# Tuning a minibinder against Pseudomonas aeruginosa PA0423

A histidine on a helix marks this site on the UPF0312 protein PA0423 from Pseudomonas aeruginosa, offering both a ring to lean on and a hydrogen-bonding partner. Charged residues share its helix, and the neighbouring loops supply leucine and methionine side chains.

Target sequence: ADYKIDKEGQHAFIEFRIKHLGYSWLYGRFNDFDGSFTFDEKNPSADKVKVTINTNSVDTNHAERDKHLRSGDFLNVSKNPTATFESTEVKANGDSADITGNLTLNGVTKPVTIKAKLIGQGDDPWGGYRAGFEGSATLKLKDFGIKMDLGPASQEVELLLSVEGIRQ

Starting 70-residue minibinder: MKYRAKLERKEPSENPWSEARADIYESEEGDFYWVNLKMSDGEADILYYKTIEAFVEEFSKTYNIEIEEL

Co-folded model of the target and the binder:
């Protein structure tokens, strides 16, 4: 079945984390994104995902850092207002899946594999049906043209994903 | 880049940041400075300050600072 990510109910998160000096994780998120997915347990090879992120919505709980992240030193939002992920292959195994797709970020497109897991699914109190997933991936900043040197422990960012879809 | 600073710790220590360099930039809108801080051991950080004086005040507690406007 086809699902729409529950953006309006705010049951959808795209978070990221990067080490600071190797001592701790700095967390951030993108507050504004939209997407859809196909989830079919009887035919998992037909599963697919498409997500569009407004990168100006980056939020690290630090106003100056967020402005800097939107600049040409990082996300370059004025020239690349969106990041997108579109799946090319979904390999399901039980409640888990490897979702490979094209991530476009900072104007650069690279294949990325998301490790996903079904958390739960069922009827909701509003007469609909919902399916929820978590996911993760690791990105190398330089693969996406982000050249700022953040130190040897900070060359990769981890994506932490949590989405709930409403069956259409 | 608006300023460049060399930082040398006032007291000797086993701290890996005994010497550091700071390349200091004005933000695109001119409303803050950001600092690319690079340590002698290869670590790096990015710091944010409203004014150059705030940067100097904080770091001068630990470091002798040589700062040059470019």
């Amino acid at each position: 079945a086809d699902y729409k990510i529950d953006k309006e109910g705010q049951h959808a998160f795209i978070e990221f984390r990067i080490k600071h000096l190797g001592y701790s994780w700095l967390y951030g998120r993108f507050n504004d994104f939209d997407g859809s997915f196909t989830f079919d347990e009887k035919n998992p090879s037909a599963d697919k995902v498409k997500v569009t992120i407004n990168t100006n919505s980056v939020d690290t709980n630090h106003a100056e850092r967020d402005k800097h992240l939107r600049s040409g030193d990082f996300l370059n939002v004025s020239k690349n207002p969106t990041a997108t992920f579109e799946s090319t292959e979904v390999k399901a195994n039980g409640d888990s899946a490897d979702i490979t797709g094209n991530l476009t970020l900072n104007g650069v497109t690279k294949p990325v594999t998301i490790k996903a897991k079904l958390i739960g699914q069922g009827d909701d109190p509003w007469g609909g049906y919902r399916a929820g997933f978590e996911g993760s991936a690791t990105l190398k900043l330089k693969d996406f043209g982000i050249k700022m040197d953040l130190g040897p422990a900070s060359q990769e960012v981890e994506l932490l994903l949590s989405v709930e879809g409403i069956r259409q | 880049m608006k300023y460049r600073a060399k930082l040398e710790r006032k007291e000797p220590s086993e701290n890996p940041w005994s010497e550091a360099r700071a390349d200091i930039y004005e933000s695109e809108e001119g409303d803050f400075y950001w600092v690319n801080l690079k340590m002698s051991d290869g670590e790096a950080d990015i710091l944010y300050y409203k004014t150059i004086e705030a940067f100097v005040e904080e770091f001068s507690k630990t470091y002798n600072i040589e700062i040059e406007e470019l």

At the start, binder Trp34 on strand 3 and Ile46 and Tyr48 on strand 4 surround that histidine, target His68. Binder Asp45 hydrogen-bonds to target His20, while the binder's loops form salt bridges with target Glu64 and Lys67. Every structure and binding effect here is a computed estimate that still needs testing at the bench. Each trial is built on, and compared with, the best design so far.

## Trial 1: Trp34Ser, Asp45Leu, Tyr48Ser, Lys50Asn

These four substitutions are expected to reduce affinity sharply. Originally, binder Trp34 rests against target His68 and Met148, and binder Tyr48 lies along target His62, Glu64, Arg65 and His68. Serines cannot cover those surfaces, leucine cannot replace the side-chain hydrogen bond to target His20, and asparagine lacks the charge that pairs with target Glu64. No reliable pose emerges, and the blame cannot be divided.

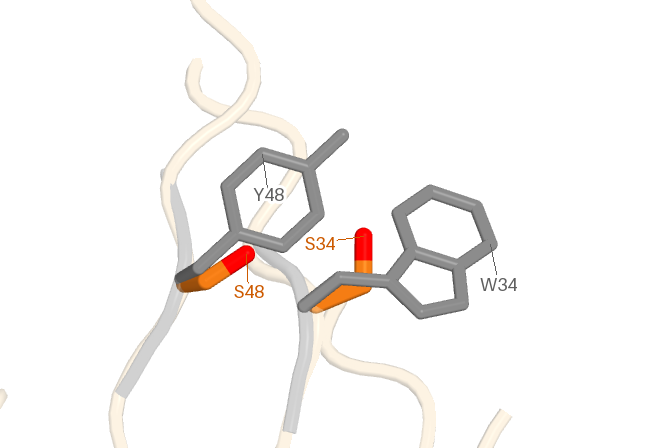
Tyr48Ser and Trp34Ser, with the old binder overlaid on the new pose; close-ups show old side chains gray, new ones orange and target residues blue, though none is near enough here. Throughout, dashed lines are the polar contacts of just the one model drawn; some don't hold up in repeat predictions, and the text doesn't count them.

## Trial 2: Glu8Ile, Pro12Lys, Trp17Tyr

With this set, the modelled interaction gets weaker. In a binder loop, Trp17 lies against target Leu21 and Tyr23, whereas tyrosine only hydrogen-bonds to Tyr23. Binder positions 8 and 12 make no lasting contact before or after. The lost nonpolar contact may matter, but an indirect effect of the other substitutions is also possible.

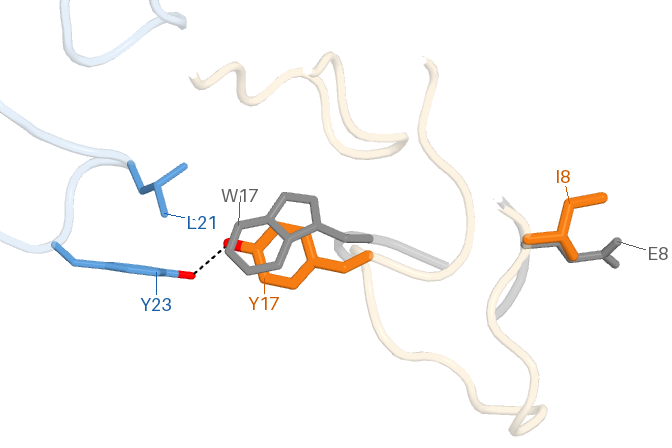
Trp17Tyr and Glu8Ile, with target Leu21 and Tyr23.

## Trial 3: Asn36His

This substitution is expected to enhance affinity, and it is carried forward. On binder strand 3, Asn36 only grazes target Met148 and Asp149. Histidine settles against both and hydrogen-bonds to the backbone of Asp149. Its ring probably bridges a gap that the smaller amide leaves open, while remaining polar. Nearby, binder Ala44 gains contact with target Asp149, and binder Trp34 with target Asp73.

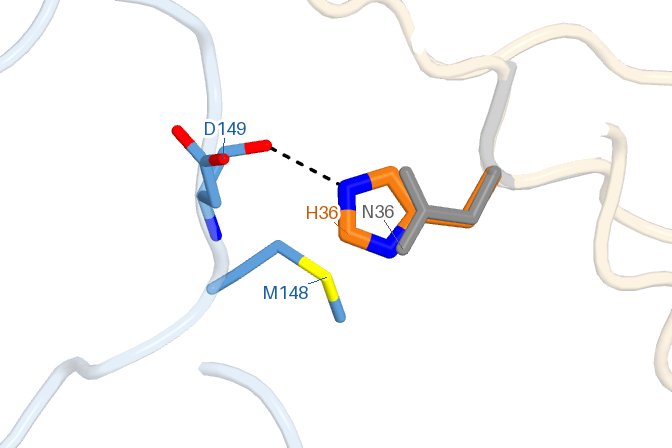
Asn36His, with target Met148 and Asp149.

## Trial 4: Asp23Thr, Ser27Asp, Glu69Arg

The combination is expected to hurt. The new Asp27 in a binder loop forms a salt bridge with target Lys67, while binder positions 23 and 69 stay off the interface. Elsewhere, binder Lys38 gains a bridge to target Asp149, but binder Lys50 loses its own to target Glu64. Binder Trp34 trades contact with target Asp73 and Met148 for a hydrogen bond to His68. Since binder Glu29 and Asp31 already pair with target Lys67, another acid may add little.

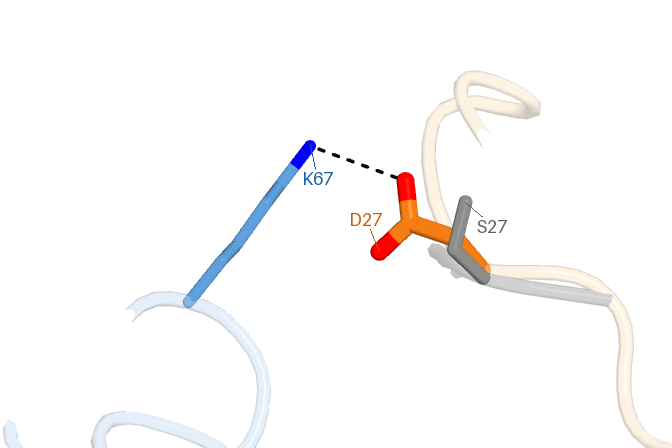
Ser27Asp, with target Lys67.

## Trial 5: Trp17Arg, Phe32Asn, Asp45Tyr, Tyr48Asp

The modelled interaction gets far weaker with these substitutions, and the binder can no longer be placed with confidence. They remove the rings that meet target Leu21 and the target helix, along with the acid that bonds to target His20. An aspartate at binder position 48 would also face target Glu64 in the old pose, so repulsion plausibly adds to the loss.

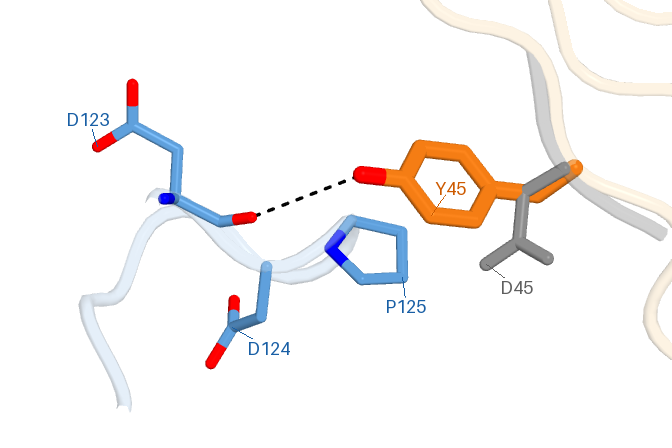
Asp45Tyr, with the old binder overlaid on the new pose and target Asp123, Asp124 and Pro125 drawn.

## Trial 6: Glu69Arg

Alone, Glu69Arg leaves predicted affinity essentially unchanged and is not kept. Neither side chain engages the target from binder strand 5, although binder Trp17 shifts from target Leu21 to Tyr23. This charge reversal is therefore unlikely to explain trial 4 by itself.

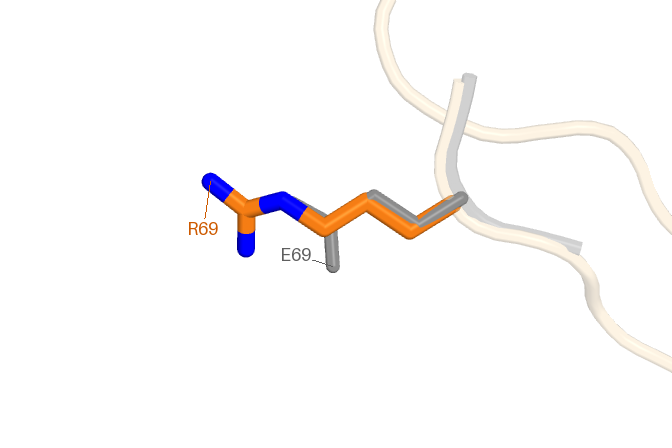
Glu69Arg, with no target residue near enough to draw.

## Trial 7: Glu28Thr, Lys38Arg, Gly42Leu, Glu43Ser

Together these are expected to reduce affinity. Binder Arg38 gains a salt bridge to target Asp149, but the short Ser43 on strand 4 gives up glutamate's contact with target Leu21. Binder Leu42 only skims target Gly151 and Pro152, as glycine does, and binder position 28 loses a faint contact with target Ser71. The bridge from binder Glu29 to target Lys67 also goes, so the losses seem to outweigh the new charge pair.

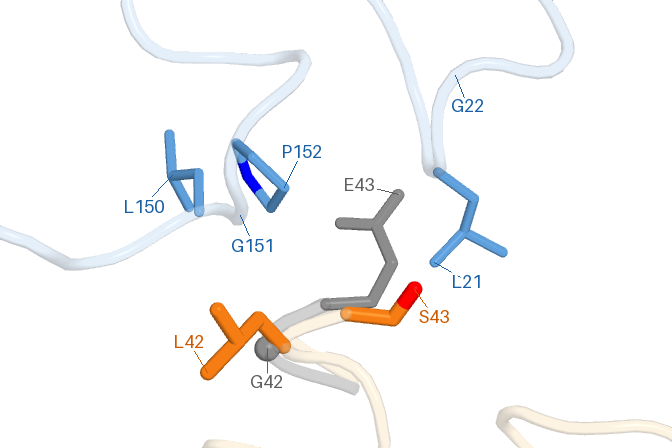
Glu43Ser and Gly42Leu, with target Leu21, Gly22, Leu150, Gly151 and Pro152.

## Trial 8: Glu14Gly, Trp17Arg, Asp23Thr, Glu29Asp

Here the modelled interaction gets stronger, and all four substitutions join His36 in the best design so far. Binder Arg17 exchanges tryptophan's contact with target Leu21 for a hydrogen bond to target Tyr23. Binder Asp29 keeps the salt bridge to target Lys67 with a shorter side chain, and binder positions 14 and 23 have no stable partner on the target. The contacts do not reveal which change is responsible.

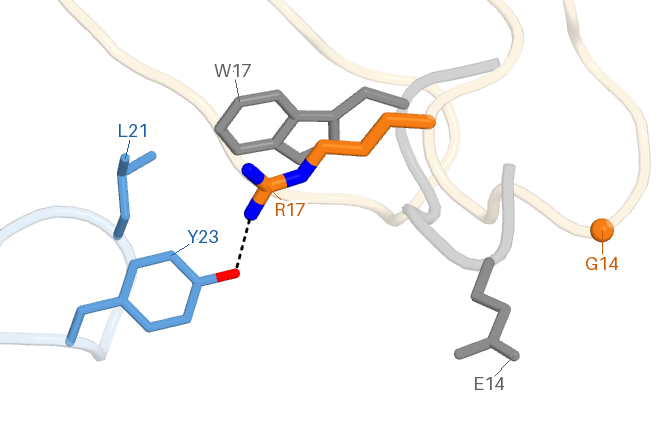
Trp17Arg and Glu14Gly, with target Leu21 and Tyr23.

## Trial 9: Thr23Asp, Asp29Glu, Ile65Val, Ile67Leu

These substitutions are expected to neither help nor hurt, and none is kept. Either acid at binder position 29 reaches target Lys67, suggesting that charge matters more than length there. The other changed positions, on binder strands 2 and 5, lie off the interface. Binder Lys50 loses its bridge to target Glu64 at no evident cost.

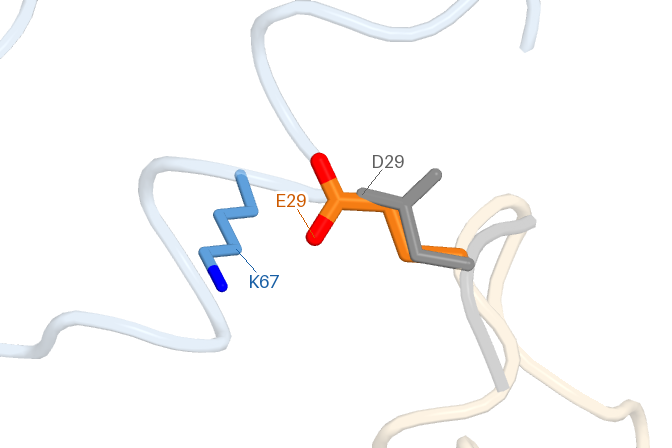
Asp29Glu, with target Lys67.

## Trial 10: Arg17Trp, Thr23Asp, Asp29Glu, His36Asn

Reverting these four positions is expected to reduce affinity greatly. Binder Asn36 loses the backbone hydrogen bond to target Asp149 and most contact with that loop, while binder position 17 moves from target Tyr23 back to Leu21. Strand 4 also loosens its hold on target Leu21, Phe74 and Asp149. Given trial 3, and the tolerated reversions in trial 9, losing His36 is the likeliest main cause.

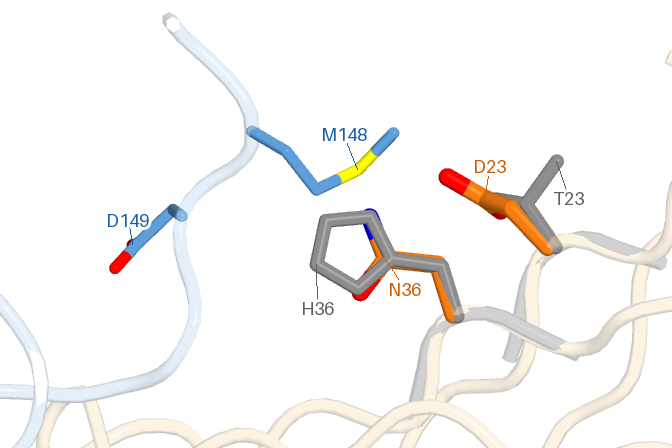
His36Asn and Thr23Asp, with target Met148 and Asp149.

## Trial 11: Lys38Arg, Glu43Asp, Ile46Leu

The modelled interaction holds about level with this conservative set, which is not adopted. Binder Asp43 still meets target Leu21 and Pro152. Binder Leu46 lets go of target His68 but stays against Phe74, Met148 and Leu150, a hydrophobic patch that apparently accepts either isomer. Binder Arg38 finds no lasting partner this time, and the hydrogen bond from binder Arg17 to target Tyr23 is among the contacts that lapse.

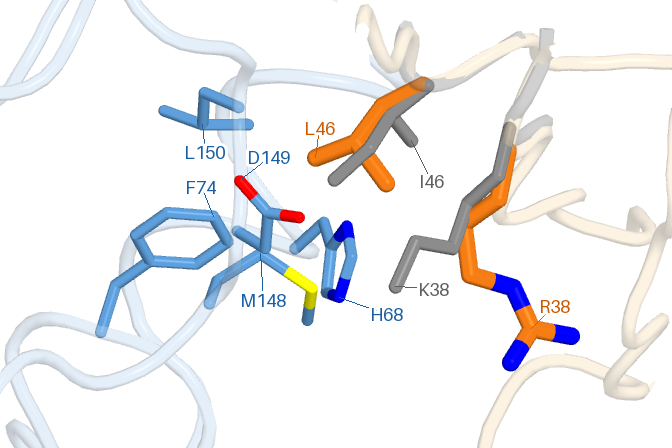
Ile46Leu and Lys38Arg, with target His68, Phe74, Met148, Asp149 and Leu150.

## Trial 12: Arg17Leu, Trp34Asn, His36Val, Tyr48Trp

This group is expected to hurt. Binder Asn34 keeps contact with target His68 but loses Asp73 and Met148. Binder Val36 touches target Met148, yet its side chain cannot hydrogen-bond to the Asp149 backbone, and binder Leu17 leaves target Tyr23. Binder Trp48 preserves most of tyrosine's contacts, including the hydrogen bond to target His68, so the smaller strand 3 residues are the more likely problem. New hydrogen bonds from binder Tyr25 to target His68 and Asp73 do not compensate.

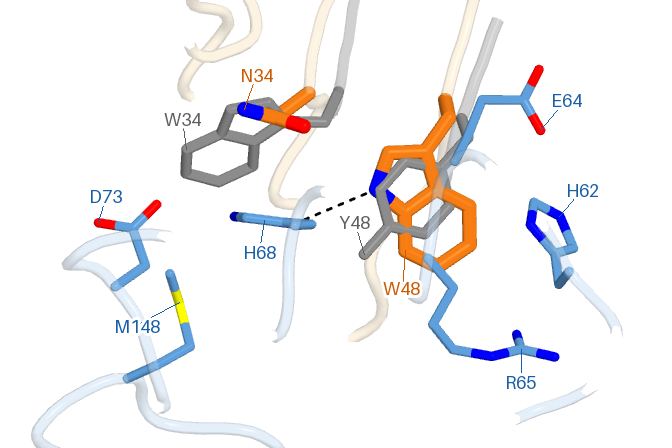
Tyr48Trp and Trp34Asn, with target His62, Glu64, Arg65, His68, Asp73 and Met148.

## Trial 13: Arg17Met

Predicted affinity stays about the same with Arg17Met, so arginine remains. Methionine drops the hydrogen bond to target Tyr23 and makes no persistent contact in its place. That bond thus appears to contribute little, which cautions against crediting it for trial 8.

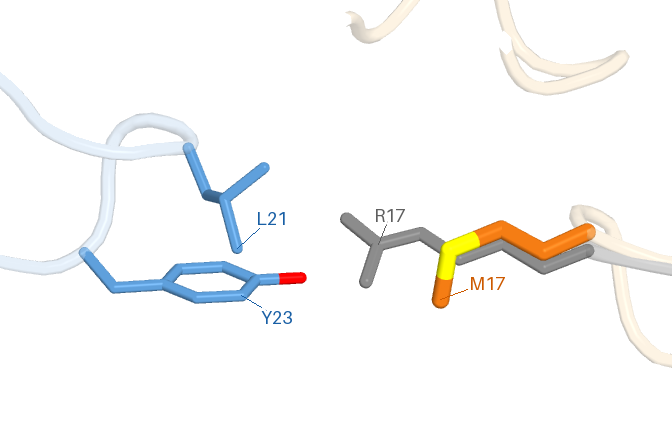
Arg17Met, with target Leu21 and Tyr23.

## Trial 14: Glu8Ile, Ala22Leu, Met39Leu, Ser40Pro

With these changes the modelled interaction gets much weaker. Of the four binder positions, only 39 even brushes the target, at Leu21, both before and after. The losses appear elsewhere, as binder His36, Ala44 and Lys50 lose contacts with target Met148, Asp149 and Glu64, respectively. A loop proline or a bulkier residue on strand 2 might distort the sheet, but the contacts do not establish this.

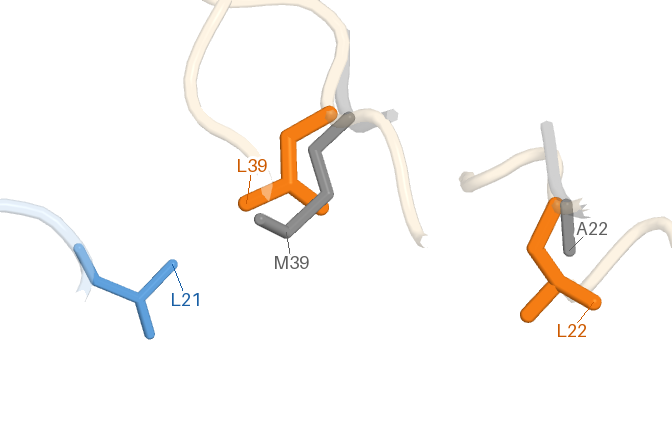
Met39Leu and Ala22Leu, with target Leu21.

## Trial 15: Glu43His

On its own, Glu43His is expected to reduce affinity. Glutamate on binder strand 4 touches target Leu21 and Pro152, while histidine keeps only Leu21. Aspartate retains both in a neutral set, and serine touches neither in an unfavorable one. An acid may simply fit best between these target loops, although no salt bridge accounts for the preference.

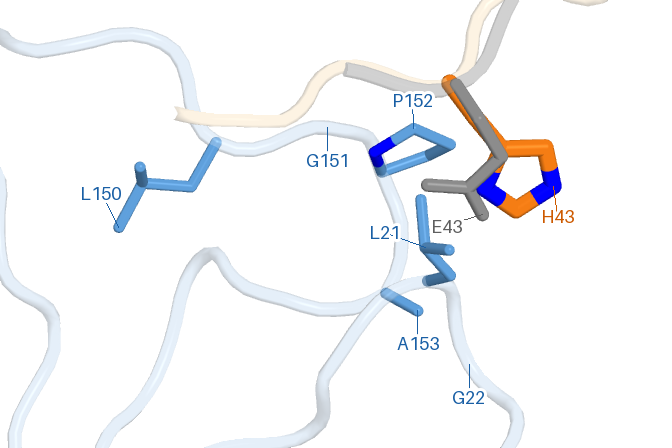
Glu43His, with target Leu21, Gly22 and Leu150 through Ala153.

## Trial 16: Asp29Glu, Phe32His, Ala44Asn, Lys50Asn

These four are expected to hurt considerably. Binder Asn44 adds hydrogen bonds to target Asp149, including its backbone, and binder Glu29 still pairs with target Lys67. However, binder His32 loses phenylalanine's contact with that lysine, and binder Asn50 gives up the salt bridge to target Glu64. That bridge also lapses in neutral trials, so poorer cover of the helix or the cost of burying an amide at position 44 may matter more.

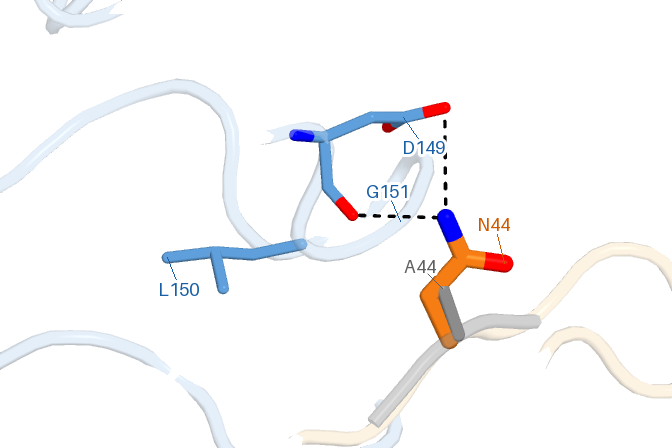
Ala44Asn, with target Asp149, Leu150 and Gly151.

## Trial 17: His36Ala

The modelled interaction gets weaker when His36 is trimmed to alanine. A methyl group reaches neither target Met148 nor Asp149 and cannot make the backbone hydrogen bond. Binder Lys38 moves against target Asp149, but binder Ile46 loses target His68 and Phe74. This supports trial 3 and suggests that histidine also helps seat the neighbouring strand.

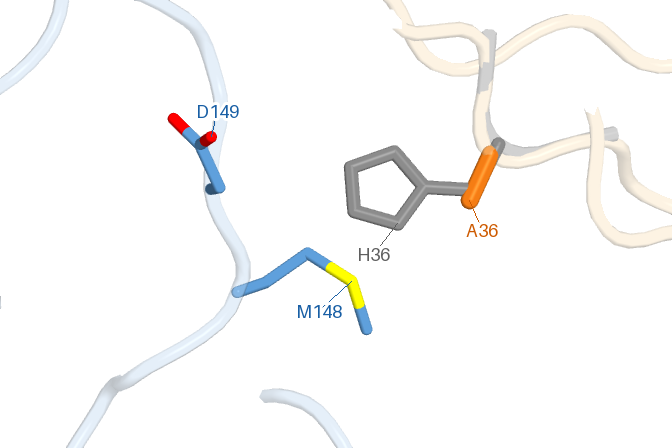
His36Ala, with target Met148 and Asp149.

## Trial 18: Pro12Leu, Pro16Asn, Arg21Ile

This set is expected to help slightly, and it is kept. Binder loop positions 12 and 16 and strand 2 position 21 have no sustained contact with the target in either form, and binder His36 loses its contact with target Met148. The contacts do not explain this small gain.

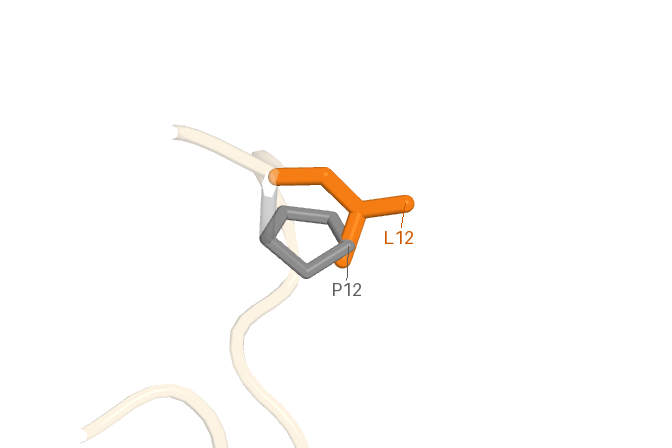
Pro12Leu, with no target residue within drawing range.

## What the predictions favor

The best design overall comes from trial 18. It carries Pro12Leu, Glu14Gly, Pro16Asn, Trp17Arg, Arg21Ile, Asp23Thr, Glu29Asp and Asn36His. Its interface is predicted with confidence, and its modelled interaction is far stronger than the starting design's.

Final sequence: MKYRAKLERKELSGNNRSEAIATIYESEDGDFYWVHLKMSDGEADILYYKTIEAFVEEFSKTYNIEIEEL

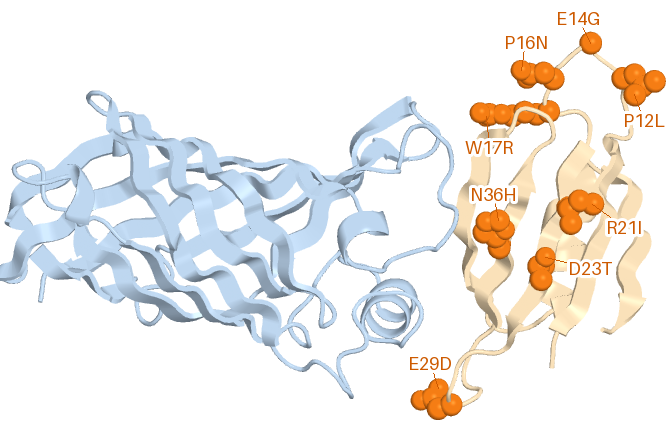
The final complex, with the target pale blue, the binder pale orange and side chains that differ from the start as orange spheres.

The predictions favor an interface carried by binder strands 3 and 4. The clearest preferences, each isolated by a single substitution, are histidine at 36, bonding to the backbone of target Asp149, and glutamate over histidine at 43, beside target Leu21 and Pro152. Aspartate also seems acceptable at 43.

Grouped substitutions suggest keeping aromatic rings at binder positions 32, 34 and 48 against the target helix, with the one at 48 able to hydrogen-bond to target His68. They also support a small residue at 44, aspartate at 45 for target His20, and isoleucine or leucine at 46 for target Phe74, Met148 and Leu150. At the rim, binder acids at 29 and 31 complement target Lys67, while the polar contacts of binder Arg17 and Lys50 look more dispensable.

The predictions disfavor shrinking the central aromatics or His36, and sacrificing existing contacts for extra salt bridges or hydrogen bonds. Bulky residues or prolines in the supporting scaffold also call for caution, even where they never touch the target.